Student: How does a nanobody grip a mostly helical surface where aromatic rings and small hydrophobic side chains lie beside acidic ones?

Tutor: It has to cover the greasy parts while leaving the polar groups with partners or water. Here that surface belongs to the bacterial transcriptional activator BadR. All the structures and binding effects we discuss come from prediction, not laboratory measurement.

Student: The target sequence is: MAQSAALLAQSETEGPDALSRDDPKLGLRAWLRLFGCSTLIENEIRKRLREEFDFTLPRFDLLAQLDKAEDGLVLGEASRRLMVSAGNITAITEGLLKTGYIVRDPDPNDKRVQRIRMTHAGRAAFKVMASAHADWINELFSALSAEEITALDRTLTKLKHGLQARLEK

The starting nanobody is: DVQLQASGGGSVQAGGSLRLSCVASQNIDLGYVVGWYRQVPGSQRERVALILVINISYAGSVEGRFTISRDNAKNSIYLQMNNLKPEDSAVYYCRARDSKSYWGQGTQVTVSS

Backbone model:
Amino acid sequence: MAQSAALLAQSETEGPDALSRDDPKLGLRAWLRLFGCSTLIENEIRKRLREEFDFTLPRFDLLAQLDKAEDGLVLGEASRRLMVSAGNITAITEGLLKTGYIVRDPDPNDKRVQRIRMTHAGRAAFKVMASAHADWINELFSALSAEEITALDRTLTKLKHGLQARLEK
Amino acid sequence: DVQLQASGGGSVQAGGSLRLSCVASQNIDLGYVVGWYRQVPGSQRERVALILVINISYAGSVEGRFTISRDNAKNSIYLQMNNLKPEDSAVYYCRARDSKSYWGQGTQVTVSS
């Protein structure tokens, strides 16, 4: 982490000409800027979730995944979607169970497997936090025009698809 | 806009109790996150208690002594403060938040030893 921060500081001082297509480090600079922006945004979102809602980013992310999965998620699937360990997903789930925002039941097709889903209160709480989150994202992207954000989204979608094809097993 | 009117502060000896009230000018349903905050001069305002739908959280320094509640029918938020300590002395502010934050004017609590 300290080395990545130092590299980000160096990349921020480079001028526009360093982005030329003939530059052999073009991909590296793009990666460092993507990583830097992602880290800055994530840290601010984490801070605001704590300040405004006494909530954590991993719990918010799990609720977001459950919002997309109307029938809930098996714990293993939740772990994969959040890209966290089995131990980590268990801790996140236990924390959310205490809030009353989720329930855990045996899977209807295999009672040895546990499935989690949001409660009505959880959906209400998520709606409140997601609305605030959307406002924060809009604020954090305020230096970019709508056209620039659209172009960024298109470019990152292309990158994601290429990464999935190259890395998928 | 929501206007919040806080009341119930005052002076009390250590070990005593106070009940703060906060009345909203319009309906505050479960879409509002409600809370109580406090501020000592020269310090940042700190969260004391929060209600997000059904989940309630407290600052560690007040847990077990303070109880936040809301009465949506009366558009009111309450803070019951028991076993008060001199370090609880502060101006207490209620807050209600939807897309914007609305703050009460504050009510002074002074706890003498």

With residues numbered sequentially, not by an antibody scheme, what touches what?

Tutor: The binder's CDR2 loop, including Leu50, Leu52 and Val53, lies against the target's Phe53, Tyr101 and the helix running from Ala121 to Met129. In CDR3, Arg95 and Arg97 form salt bridges with the target's Glu52, while framework Arg47 pairs with the target's Asp54.

Student: What happens to the binder with isoleucine in place of Leu30, serine in place of Leu50, glycine in place of Ser57 and lysine in place of Arg97?

Tutor: It ranks far worse. Ile30 in CDR1 stays peripheral, Ser50 gives up the packing on the target's Phe53, Gly57 loses a hydrogen bond to the target's Asp54, and Lys97 only grazes the glutamate that arginine paired with. Any of these could contribute.

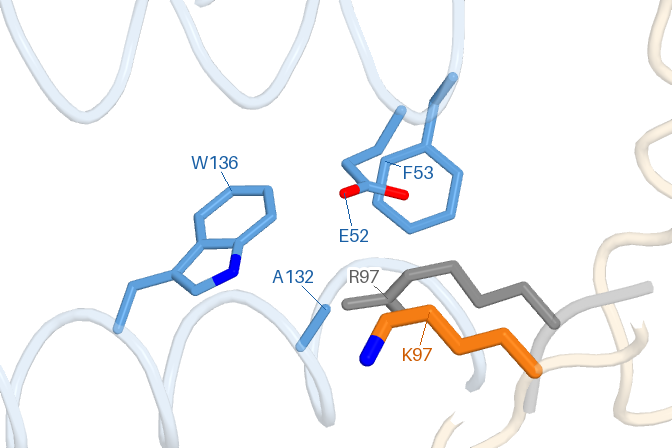
Lysine in place of Arg97 near the target's Glu52 and Phe53, with the old side chain gray, the new one orange and target residues blue. Throughout, dashed lines are the polar contacts of just the one model drawn; the discussion ignores those that don't recur across predictions.

Student: And proline in place of Ile56, in CDR2?

Tutor: That variant is a better predicted binder and becomes the best design so far. Neither residue touches the target steadily, but neighbouring Asn55 gains hydrogen bonds to the target's Tyr101 and Thr99 backbone, and Ile54 trades the target's Gly100 for Tyr101. Proline restricts the backbone, so it may hold the loop in a favorable shape.

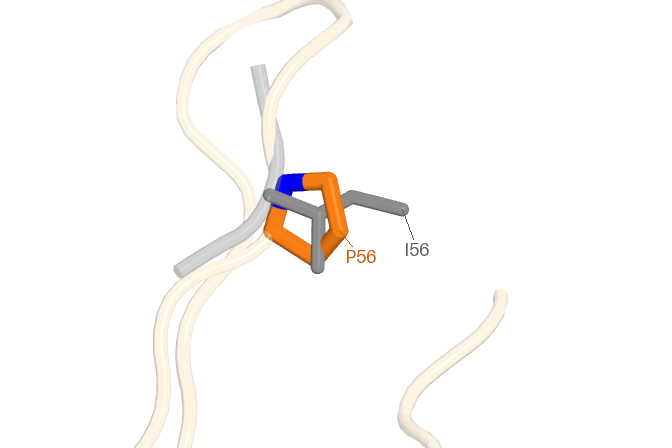
Proline in place of Ile56, with no target residue close enough to draw.

Student: Keeping the proline, what about isoleucine in place of Arg97?

Tutor: The change is predicted to be advantageous, so this is now the best design so far. The salt bridge to the target's Glu52 gives way to packing on its Val128, and the binder's Arg47 also loses its salt bridge. Covering a hydrophobic patch may repay those losses, since exposed charge pairs compete with water.

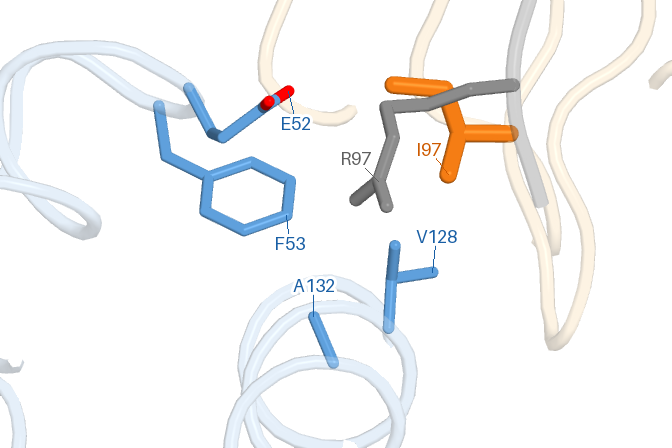
Isoleucine in place of Arg97, with the target's Glu52, Phe53 and Val128.

Student: Suppose that design takes phenylalanine in place of Leu50, isoleucine in place of Val53, tyrosine in place of Arg95 and lysine in place of Asp98.

Tutor: It is expected to be a much weaker binder, and no reliable arrangement of the complex emerges. The changes enlarge two CDR2 packing residues, remove the remaining salt bridge to the target's Glu52 and reverse a peripheral charge. Their effects cannot be separated.

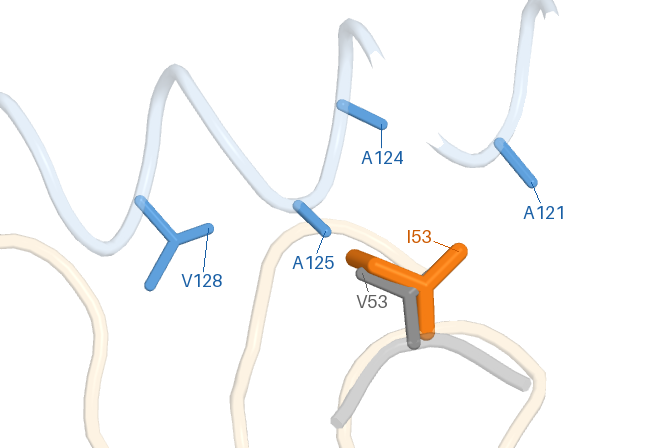
Isoleucine in place of Val53, with the target's Ala121, Ala124 and Ala125.

Student: How does alanine in place of Val33 fare, in CDR1?

Tutor: It is predicted to be tolerated, ranking about the same, and is not carried forward. Valine touches the target's Phe53 and Val128, whereas alanine keeps only Val128. The binder's Leu52 picks up contact with both, which may compensate.

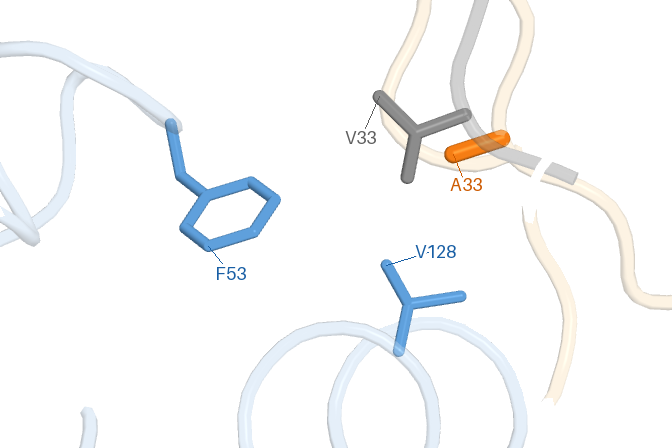
Alanine in place of Val33, with the target's Phe53 and Val128.

Student: What of isoleucine in place of Val53, lysine in place of Ile54, arginine in place of Asn55 and serine in place of Asp98?

Tutor: This variant is predicted to bind far worse. Ile53 still covers the same target alanines, and position 98 remains marginal. However, Lys54 loses the target's Gly100 and Tyr101, and Arg55 touches the target's Thr99 without asparagine's hydrogen bonds. Long, charged side chains may fit this loop poorly, though no change is isolated.

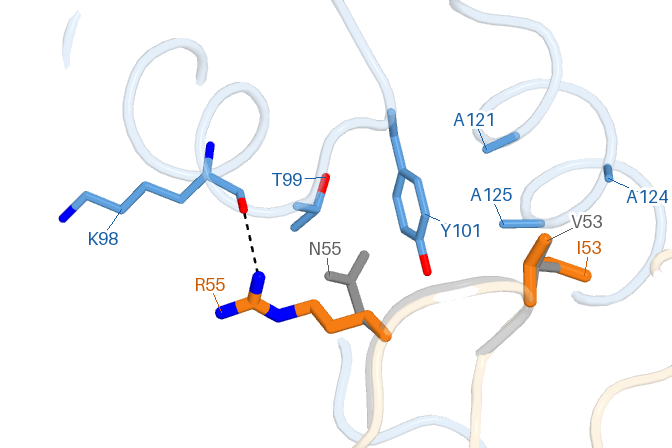
Isoleucine in place of Val53 and arginine in place of Asn55, with the target's Thr99, Tyr101 and Ala121.

Student: And arginine in place of Gly31, in CDR1?

Tutor: The ranking is essentially unchanged, so glycine stays. Both residues only brush the target's Val128, suggesting that the long side chain finds room but no useful partner.

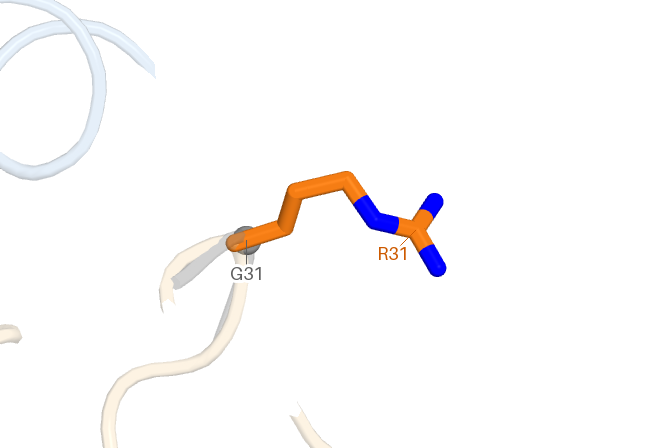
Arginine in place of Gly31, with no target residue near enough to show.

Student: What does glycine in place of Asn55 do?

Tutor: It is predicted to be severely damaging, and the binder has no dependable placement. Asparagine packs against the target's Thr99 and Tyr101 and hydrogen-bonds to both. Glycine removes that side chain and may also loosen the loop.

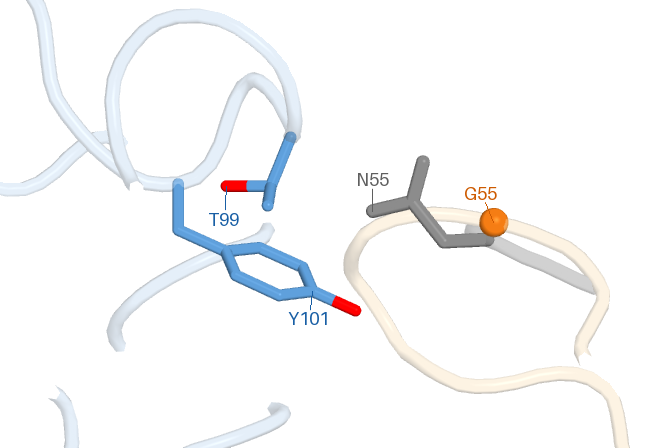
Glycine in place of Asn55, laid onto the earlier design's pose beside the target's Thr99 and Tyr101.

Student: Consider aspartate in place of Leu50, leucine in place of Ile97, serine in place of Asp98 and alanine in place of Ser99.

Tutor: Together they give a far poorer predicted binder, with no trustworthy complex to inspect. Beforehand, Leu50 rests on the target's Phe53 and Ile97 on its Val128, while the other two hardly touch. Putting a charge against the ring is a plausible culprit, but this variant alone cannot establish it.

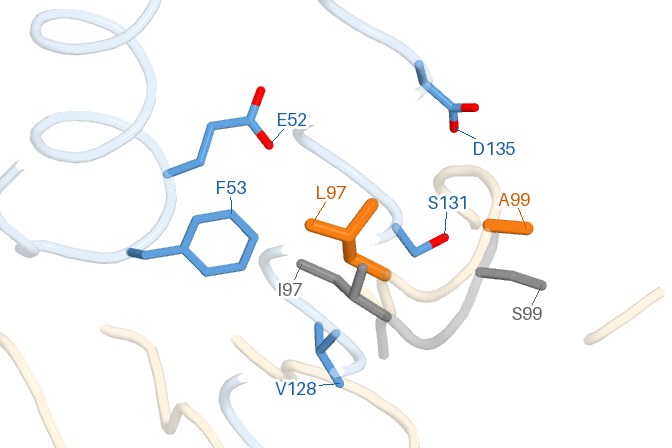
Leucine in place of Ile97 and alanine in place of Ser99, with the target's Phe53, Val128 and Ser131.

Student: How about proline in place of Leu50?

Tutor: That ranks far worse, and the binding arrangement becomes uncertain. Proline lacks leucine's reach toward the target's Phe53 and has no backbone NH, so it may disturb the strand leading into CDR2 as well.

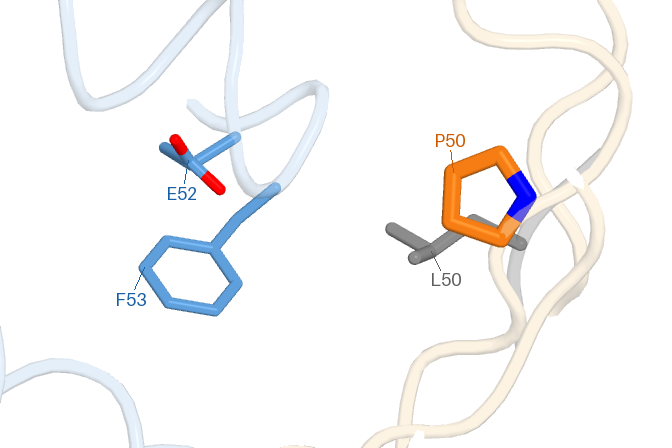
Proline in place of Leu50, laid onto the earlier design's pose near the target's Glu52 and Phe53.

Student: And serine in place of Asn55?

Tutor: A much weaker binder is expected. Serine touches the target's Tyr101 but makes neither hydrogen bond, and the binder's Ile97 leaves the target's Val128, although Arg47 regains its salt bridge. Taken with glycine and arginine here, this suggests that the length and geometry of asparagine's amide matter beyond polarity alone.

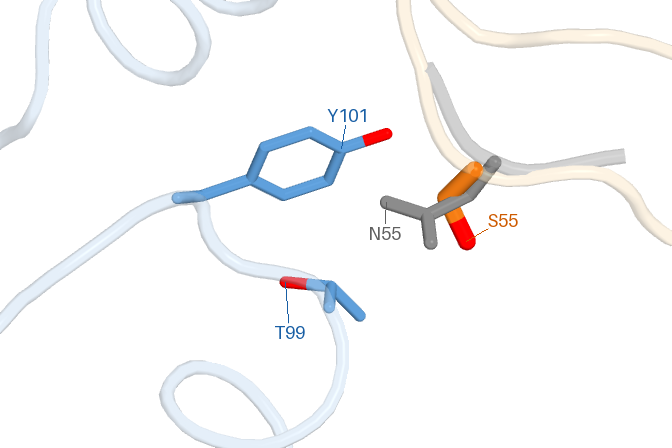
Serine in place of Asn55, with the target's Thr99 and Tyr101.

Student: What follows from isoleucine in place of Val33?

Tutor: The variant is predicted to bind much worse. Isoleucine touches the target's Phe53 and Val128 just as valine does, so the contacts don't explain it. Since alanine is tolerated, space here may be limited.

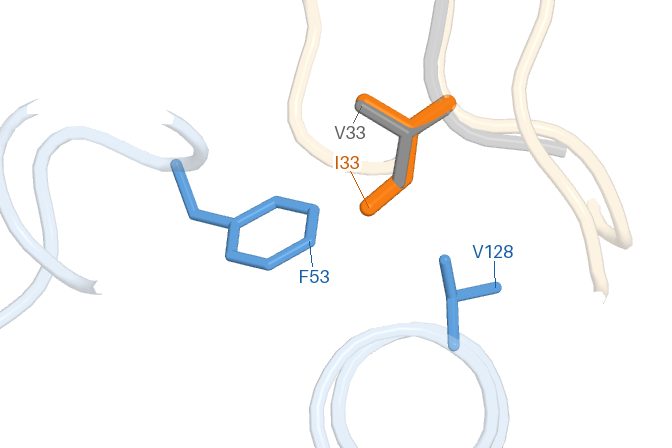
Isoleucine in place of Val33, with the target's Phe53 and Val128.

Student: And valine in place of Leu52?

Tutor: It is a poorer predicted binder. Valine keeps the backbone hydrogen bond to the target's Tyr101 and touches its Phe53, but loses leucine's packing on the target's Phe55, Tyr101, Ala125 and Met129. The shorter side chain probably cannot fill that hydrophobic hollow.

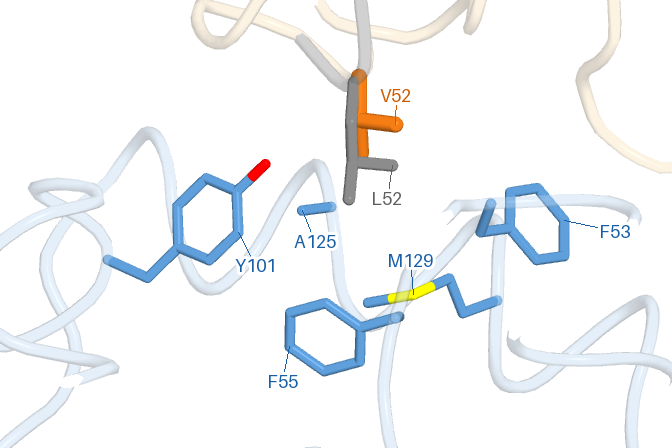
Valine in place of Leu52, with the target's Phe53, Phe55, Tyr101, Ala125 and Met129.

Student: What about leucine in place of Val53, tyrosine in place of Ser57, tyrosine in place of Arg95 and aspartate in place of Ser99?

Tutor: The combination ranks far worse and yields no convincing complex. It adds bulk against the target's alanines and alters the residues that bond to its Asp54 and Glu52. Crowding or lost polar partners could be responsible, but no single change can be blamed.

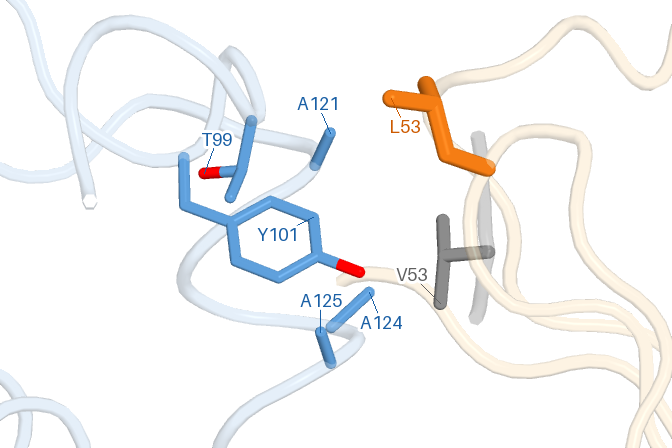
Leucine in place of Val53, with the target's Ala121, Ala124 and Ala125.

Student: What does aspartate in place of Leu50 do alone?

Tutor: It is predicted to be highly damaging, again leaving the binder's position unresolved. A carboxylate is costly to bury against the target's Phe53 and may be repelled by its Glu52. This change could by itself account for the earlier combination containing it.

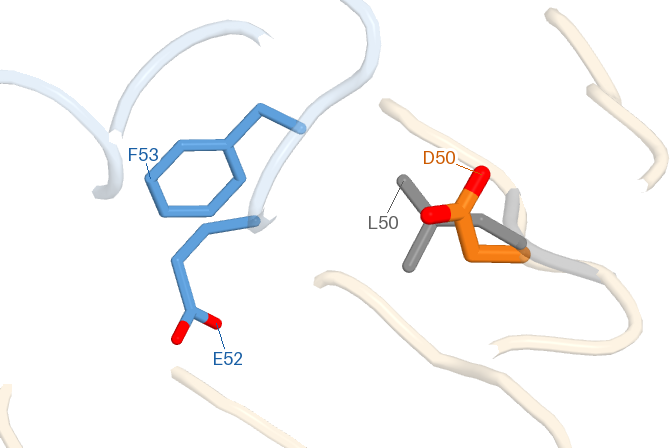
Aspartate in place of Leu50, laid onto the earlier design's pose near the target's Glu52 and Phe53.

Student: And asparagine in place of Gly31, alanine in place of Val33, arginine in place of Ile97 and aspartate in place of Ser99?

Tutor: This variant is predicted to bind better and becomes the best design so far. Asn31 gains a hydrogen bond to the target's His120. Arg97 restores the salt bridge to the target's Glu52 while packing on its Phe53 and Val128. Asp99, where serine hardly made contact, lies against the target's Lys127 and hydrogen-bonds through its backbone to the target's Ser131. Ala33 keeps only the target's Val128 and might make room for arginine, but it is neutral alone, so the credit belongs to the set.

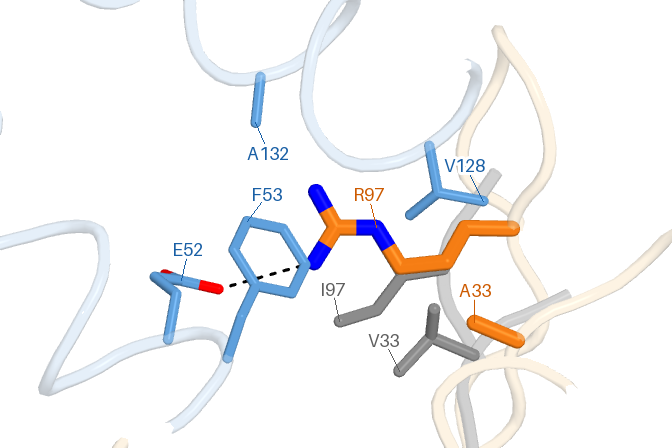
Arginine in place of Ile97 and alanine in place of Val33, with the target's Glu52, Phe53 and Val128.

Student: Which design is best overall?

Tutor: That one, which ranks far better than the start and has a confidently predicted interface. It carries Asn31, Ala33, Pro56 and Asp99, with the original Arg97 restored.

Its sequence is: DVQLQASGGGSVQAGGSLRLSCVASQNIDLNYAVGWYRQVPGSQRERVALILVINPSYAGSVEGRFTISRDNAKNSIYLQMNNLKPEDSAVYYCRARDDKSYWGQGTQVTVSS

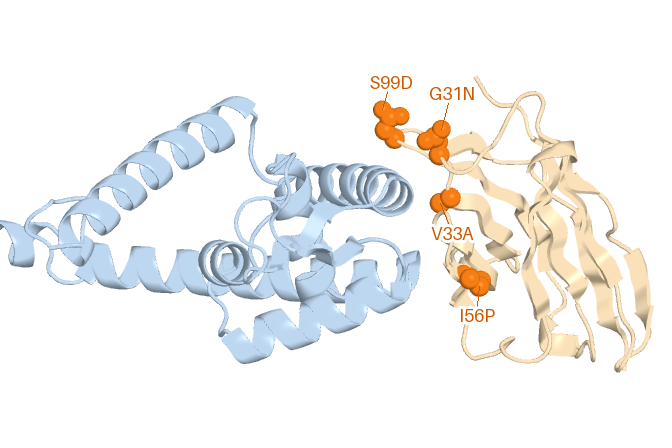
The final complex, with the target pale blue, the binder pale orange and side chains that differ from the start as orange spheres.

Student: So what does this target want from a binder?

Tutor: The predictions favor a closely fitted CDR2. That means Leu50 against the target's Phe53, Leu52 reaching its Ala125 and Met129, and the Asn55 amide bonding to its Thr99 and Tyr101, with proline at binder position 56. Hydrophobic Val53 and Ile54 complete the patch, though neither is changed alone.

Around that core, they favor a small residue at binder position 33 and a side chain at 97 that covers the target's Val128, either isoleucine or, in the final setting, an arginine that joins Arg95 at the target's Glu52. Polar Asn31 and Asp99 suit the rim, with evidence only as part of a group. They argue against aspartate or proline at binder position 50, shortening Leu52 or Asn55, and enlarging Val33.